Scientist: This site on ubiquitin-related modifier 1, from a fungus, poses a mixed problem. Acidic side chains crowd a short helix and the loop before it, greasy ones line the neighboring strands, and a few basic residues sit at one edge. A binder has to answer all three at once.
The target: MGSHMTGENGQLALLDITVEFTGGLEMLFSNQRKHKISLPSLDITGAPSNIAYLIKYLCQNLMKDERKELFVLDDSVRPGILVLINDADWELEGEEQYRIQQNDNILFVSTLHGG
The starting binder, a 71-residue minibinder: PNETPAEREERERLEDRRFRRRAVLVVPVLVEKSRRDGVSEAEMIYRIMKFLGKFAAFMERQAEEQARARQ
What does the starting model put against that surface?

Colleague: Two binder helices. On helix 1, R18, R22 and K33 form salt bridges with target acids, while V26, V29 and L30 cover the target's L84. On helix 2, F51, F55 and F58 gather around the target's L92, flanked by R47 and K54, which pair with acids. R36 lies near the target's basic R33. All of this, structures and verdicts on binding alike, is computed; nothing here has been measured.

Scientist: Start with helix 1, then: R to L at position 36.

Colleague: That mutation is predicted to be helpful, so L36 joins the parent sequence. R36 touches the target's T22 and R33, but its positive charge sits close to R33's. L36 still rests against R33, and its backbone hydrogen-bonds to that residue. The binder's D37 also gains a salt bridge with R33. Relief from like charges is the probable reason.

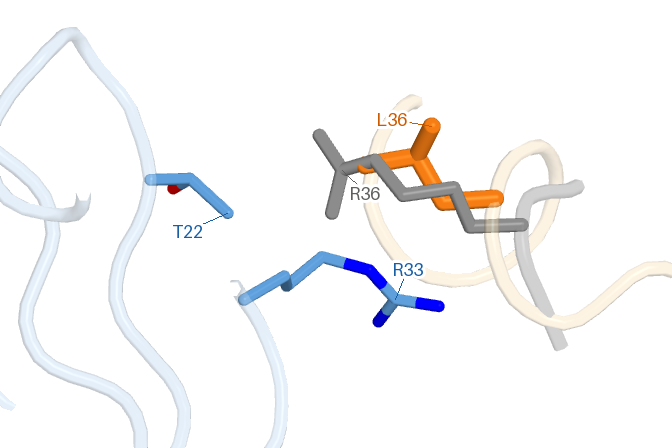
R to L at position 36, near the target's T22 and R33, with the old side chain gray, the new one orange and the target's residues blue. Only one of the repeated predictions is pictured each time, with dashes for its possible hydrogen bonds; the text follows the consensus of the predictions, so the two can differ.

Scientist: Next door, R to K at position 35?

Colleague: Predicted to be harmless: the mutant ranks about level with the parent sequence, which stays as it is. Neither side chain holds a steady contact with the target, and the positive charge is kept, so little seems to change.

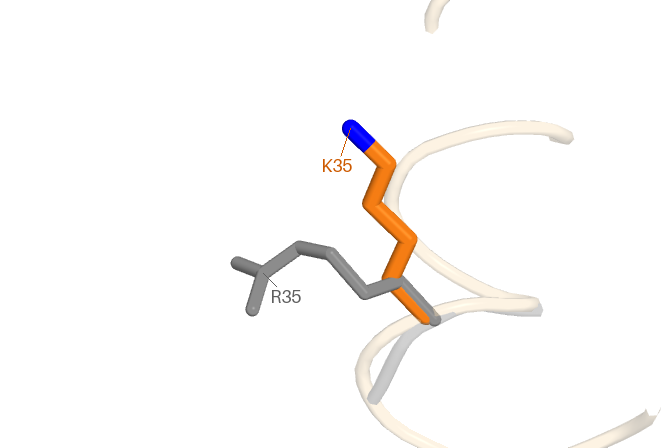
R to K at position 35, with no target residue close enough to be drawn.

Scientist: Now a pair on the same helix: L to V at position 36 and D to E at position 37.

Colleague: Together they are expected to hurt, and the parent sequence keeps L36 and D37. V36 still touches the target's R33 but loses the backbone hydrogen bond. E37 keeps the negative charge, yet the salt bridges D37 makes with the target's R33 and K34 disappear, leaving it near the acidic E20. F19 picks up contact with L92, which evidently doesn't compensate. The lost ion pairs may explain the drop, though the two mutations can't be separated.

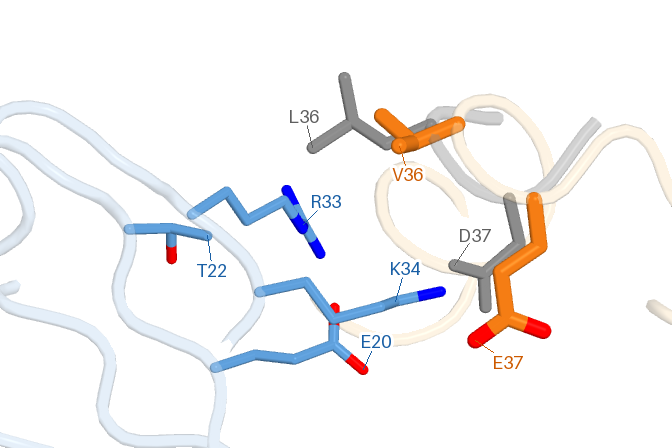
L to V at position 36 and D to E at position 37, near the target's E20, T22, R33 and K34.

Scientist: Another pair on helix 1: R to E at position 17, and L to Y at position 36.

Colleague: This mutant is predicted to be helpful, and both mutations carry forward. Position 17 has no steady target contact before or after. Y36 lies against both R33 and K34, where L36 reaches only R33. Nearby, the binder's E32 gains a salt bridge with R33, while D37 loses its own to R33 and K33 loses contact with L107. An aromatic ring suits the flank of basic side chains, which may be part of the gain, but R17E comes along too.

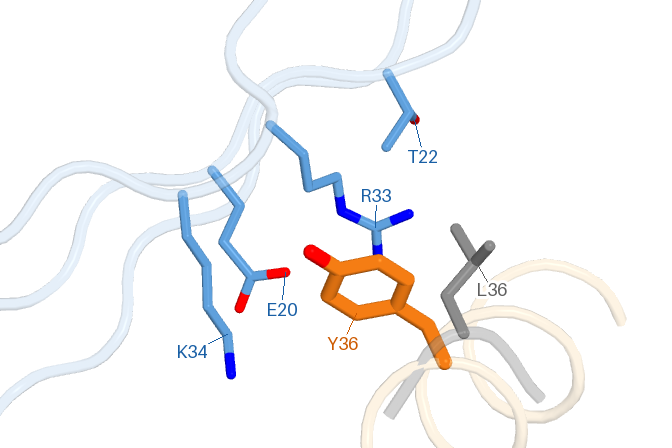
L to Y at position 36, near the target's E20, T22, R33 and K34.

Scientist: What about R to E at position 22 on helix 1, with F to K at position 55 on helix 2?

Colleague: Expected to hurt, so neither is kept. R22 bridges the target's D89 and E91; E22 puts a negative charge beside E91 instead. K55 does form a salt bridge with E91 and still touches L92, but F51 loses its contact with D89. Acid facing acid at position 22 is the likeliest cost, though no mutant here tests it alone.

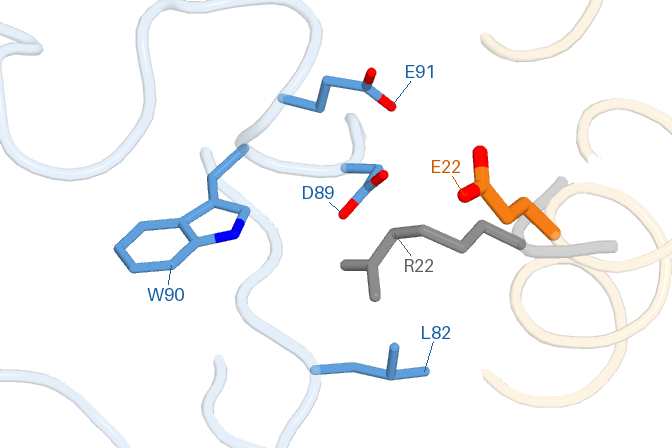
R to E at position 22, near the target's L82, D89, W90 and E91.

Scientist: Then E to K at position 32, helix 1, and F to W at position 51, helix 2.

Colleague: Predicted to be strongly harmful; the parent sequence stands. E32's salt bridge with the target's R33 goes, as expected when a positive charge replaces a negative one. W51 gains a hydrogen bond to D89 but gives up A88 and L92. Around them, R22 loses E91 and V26 loses D89. Either mutation could be responsible.

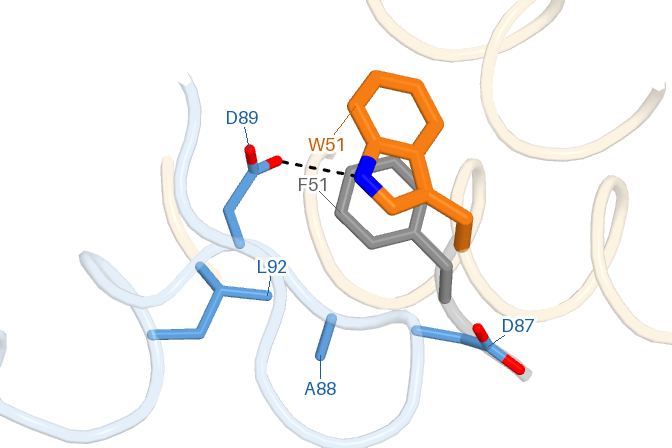
F to W at position 51, near the target's D87, A88, D89 and L92.

Scientist: A single mutation next, in the middle of helix 1: L to F at position 30.

Colleague: It is expected to hurt badly, and L30 stays. F30 touches the same two target residues as before, L84 and D87. The losses are around it: V26 drops away from L84 and D89, and R22 from E91. The bulkier ring may disturb its neighbors' fit. With nothing else changed, this verdict belongs to position 30.

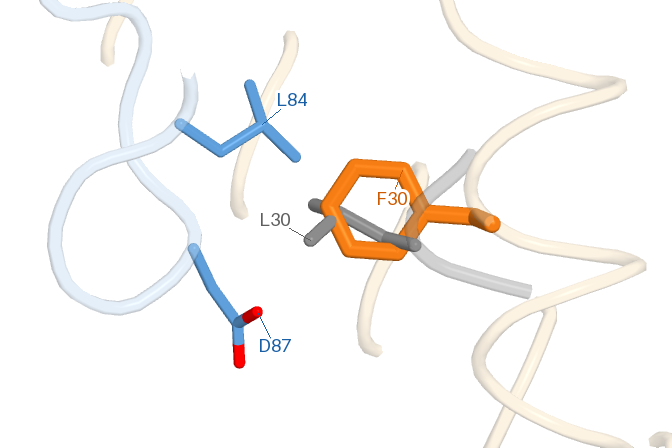
L to F at position 30, near the target's L84 and D87.

Scientist: And R to L at position 18, helix 1, with F to L at position 58, helix 2?

Colleague: Predicted to be strongly harmful, so the parent sequence is unchanged. R18's salt bridge with the target's E91 vanishes, since leucine has no charge to offer. F58 sits against L92, and L58 makes only marginal contact there. Both ends of the contact weaken, and the damage can't be divided between them.

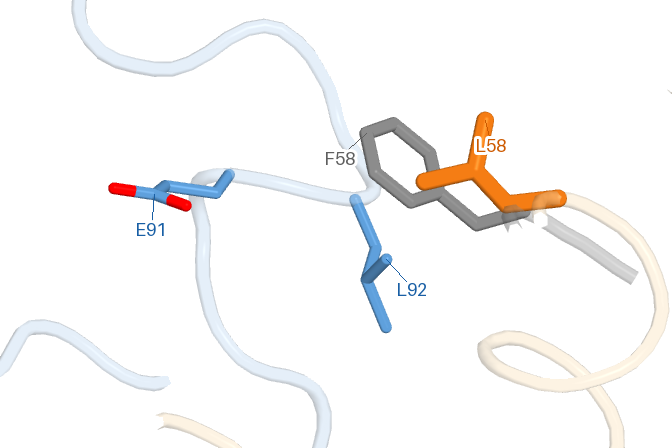
F to L at position 58, near the target's E91 and L92.

Scientist: Two aromatics on helix 1: R to Y at position 22 and D to F at position 37.

Colleague: A large loss is predicted, and neither is adopted. The model doesn't settle on a placement for this mutant, so its new contacts can't be read. What is given up is clear: R22's charge, which pairs with the target's D89 and E91, and D37's, which pairs with K34. Losing both charges plausibly matters, but the shares are unknown.

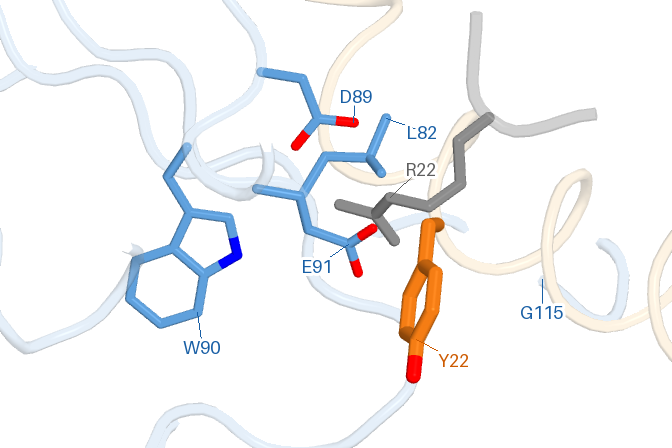
R to Y at position 22, with the mutant laid onto the earlier design's pose, near the target's L82, D89, W90, E91 and G115.

Scientist: How about E to Q at position 7, helix 1, plus G to H at position 53, helix 2?

Colleague: Predicted to be harmless as a pair, with no real shift in rank and no change to the parent sequence. None of the four side chains involved makes steady contact with the target, which fits the flat result.

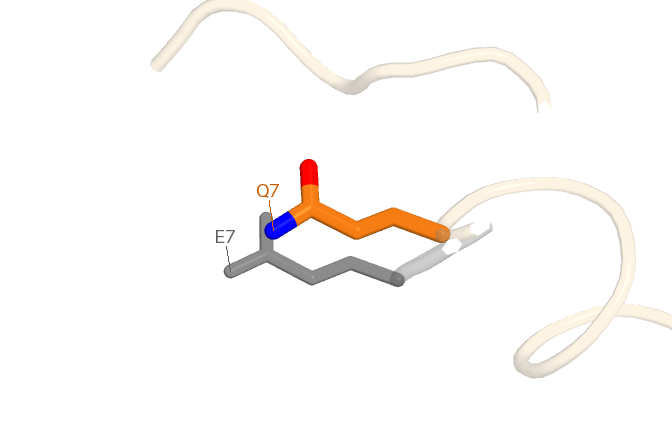
E to Q at position 7, with no target residue close enough to be drawn.

Scientist: Positions 18 and 58 again, this time both to M.

Colleague: The mutant is expected to hurt, and by a wide margin; R18 and F58 remain. M18 can't replace the salt bridge with the target's E91. M58 does still touch L92, but F55 loses that residue, F51 loses D89 and D37 loses its salt bridge with K34. The missing charge at position 18 is a reasonable suspect, not a proven one.

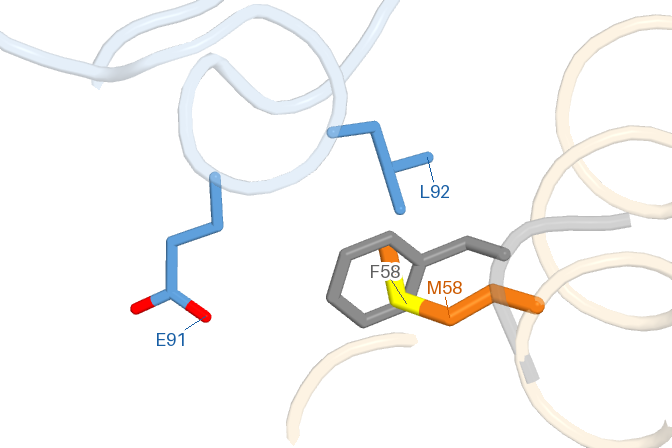
F to M at position 58, near the target's E91 and L92.

Scientist: On helix 2, K to R at position 50?

Colleague: Harmless, by prediction, and the parent sequence keeps K50. K50 has no steady target contact, whereas R50 hydrogen-bonds to the backbone of the target's N86. That extra bond brings no visible gain, and the contacts don't say why.

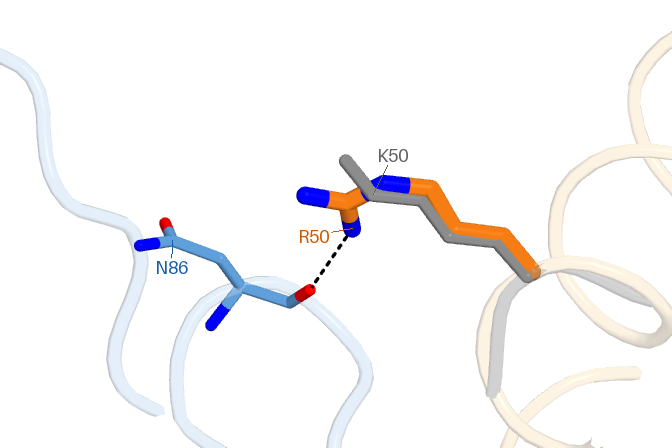
K to R at position 50, near the target's N86.

Scientist: Now R to S at position 22 with F to I at position 51.

Colleague: Predicted to be strongly harmful, so both originals stay. S22 makes no steady contact, losing the pairing with D89 and E91. I51 touches D87 and A88 but no longer D89 or L92. L30 also leaves L84, and R47 loses its salt bridge with D87. A small, uncharged side chain can't do arginine's job here, and isoleucine lacks phenylalanine's ring, yet their costs remain entangled.

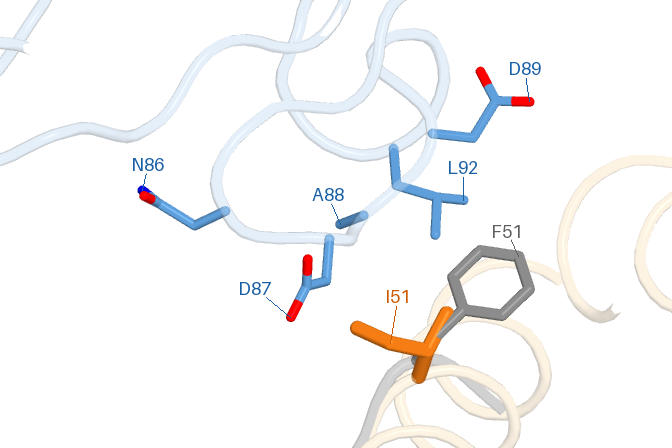
F to I at position 51, near the target's N86, D87, A88, D89 and L92.

Scientist: P to L at position 28, helix 1, and Q to R at position 62, helix 2?

Colleague: The pair is predicted to be helpful and enters the parent sequence. Neither position has a steady target contact, before or after. Elsewhere, R22 gains contact with the target's L82 and D89, while K33 loses its salt bridge with E20. Those shifts don't clearly explain the gain, and nothing shows which mutation matters.

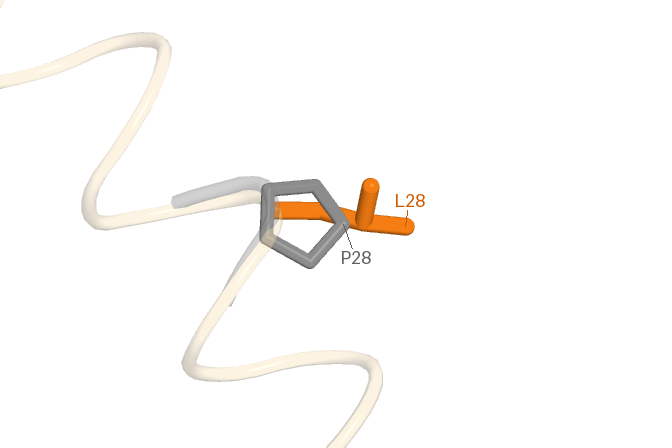
P to L at position 28, with no target residue close enough to be drawn.

Scientist: R to A at position 61, also on helix 2?

Colleague: Expected to be harmless, about level with the parent sequence, which keeps R61. Neither side chain makes steady contact with the target, so the lost charge seems to cost nothing.

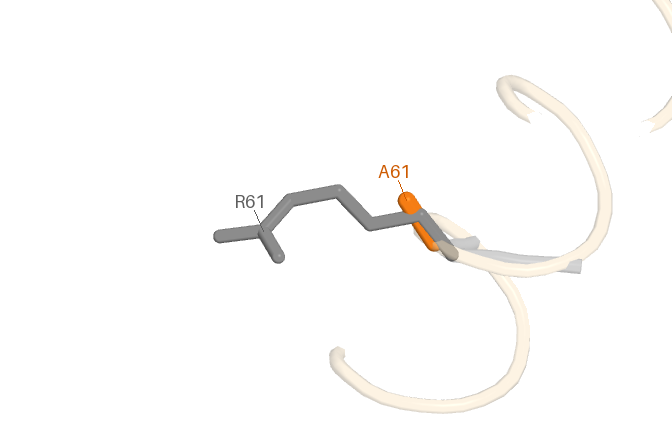
R to A at position 61, with no target residue close enough to be drawn.

Scientist: And R to Y at position 18 together with L to H at position 30?

Colleague: Predicted to be strongly harmful; neither is kept. Y18 still reaches E91, with a hydrogen bond in place of the salt bridge. H30 hydrogen-bonds to the backbone of D87 but loses L84. K33 trades its salt bridge with D87 for one with E20, and R22 loses contact with L82 and D89. Putting a polar ring where leucine meets a greasy residue is a likely part of the cost.

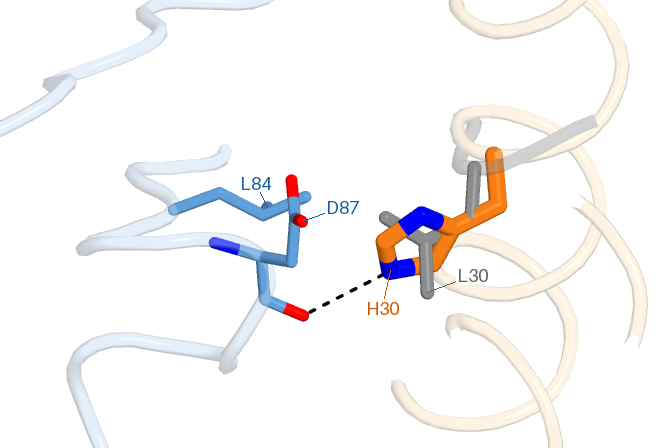
L to H at position 30, near the target's L84 and D87.

Scientist: So which sequence ends up ahead?

Colleague: The parent sequence as it stands after P28L and Q62R, which also carries R17E and Y36. It is predicted to be far better than the starting design.
The best design: PNETPAEREERERLEDERFRRRAVLVVLVLVEKSRYDGVSEAEMIYRIMKFLGKFAAFMERRAEEQARARQ

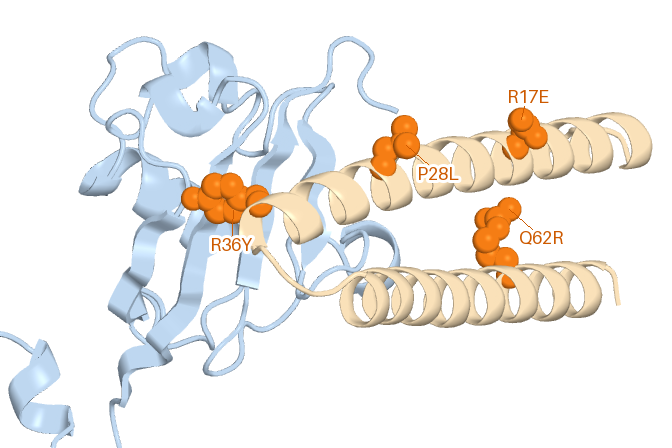
The whole final complex, with the target pale blue, the binder pale orange, and the side chains that differ from the start as orange spheres.

Scientist: What does this target want from a binder, then?

Colleague: The predictions favor matching each patch in kind. Against the acids D89 and E91, keep arginine at positions 18 and 22: every replacement tried ranks worse, though always alongside another mutation. Against L84, keep leucine at position 30; phenylalanine alone is costly there, and histidine fares badly in a pair. Around L92, phenylalanine at 51 and 58 looks best, with the same caution about paired mutations.

Scientist: And the basic edge?

Colleague: By R33 and K34, avoid a positive charge at position 36. Leucine beats arginine there on its own, and tyrosine does better still, though it arrives with R17E. Keeping the acids at 32 and 37 also looks sensible, but neither is tested alone. Positions that don't touch the target, such as 35 and 61, tolerate change, yet the gain from the 28 and 62 pair warns against assuming they never matter.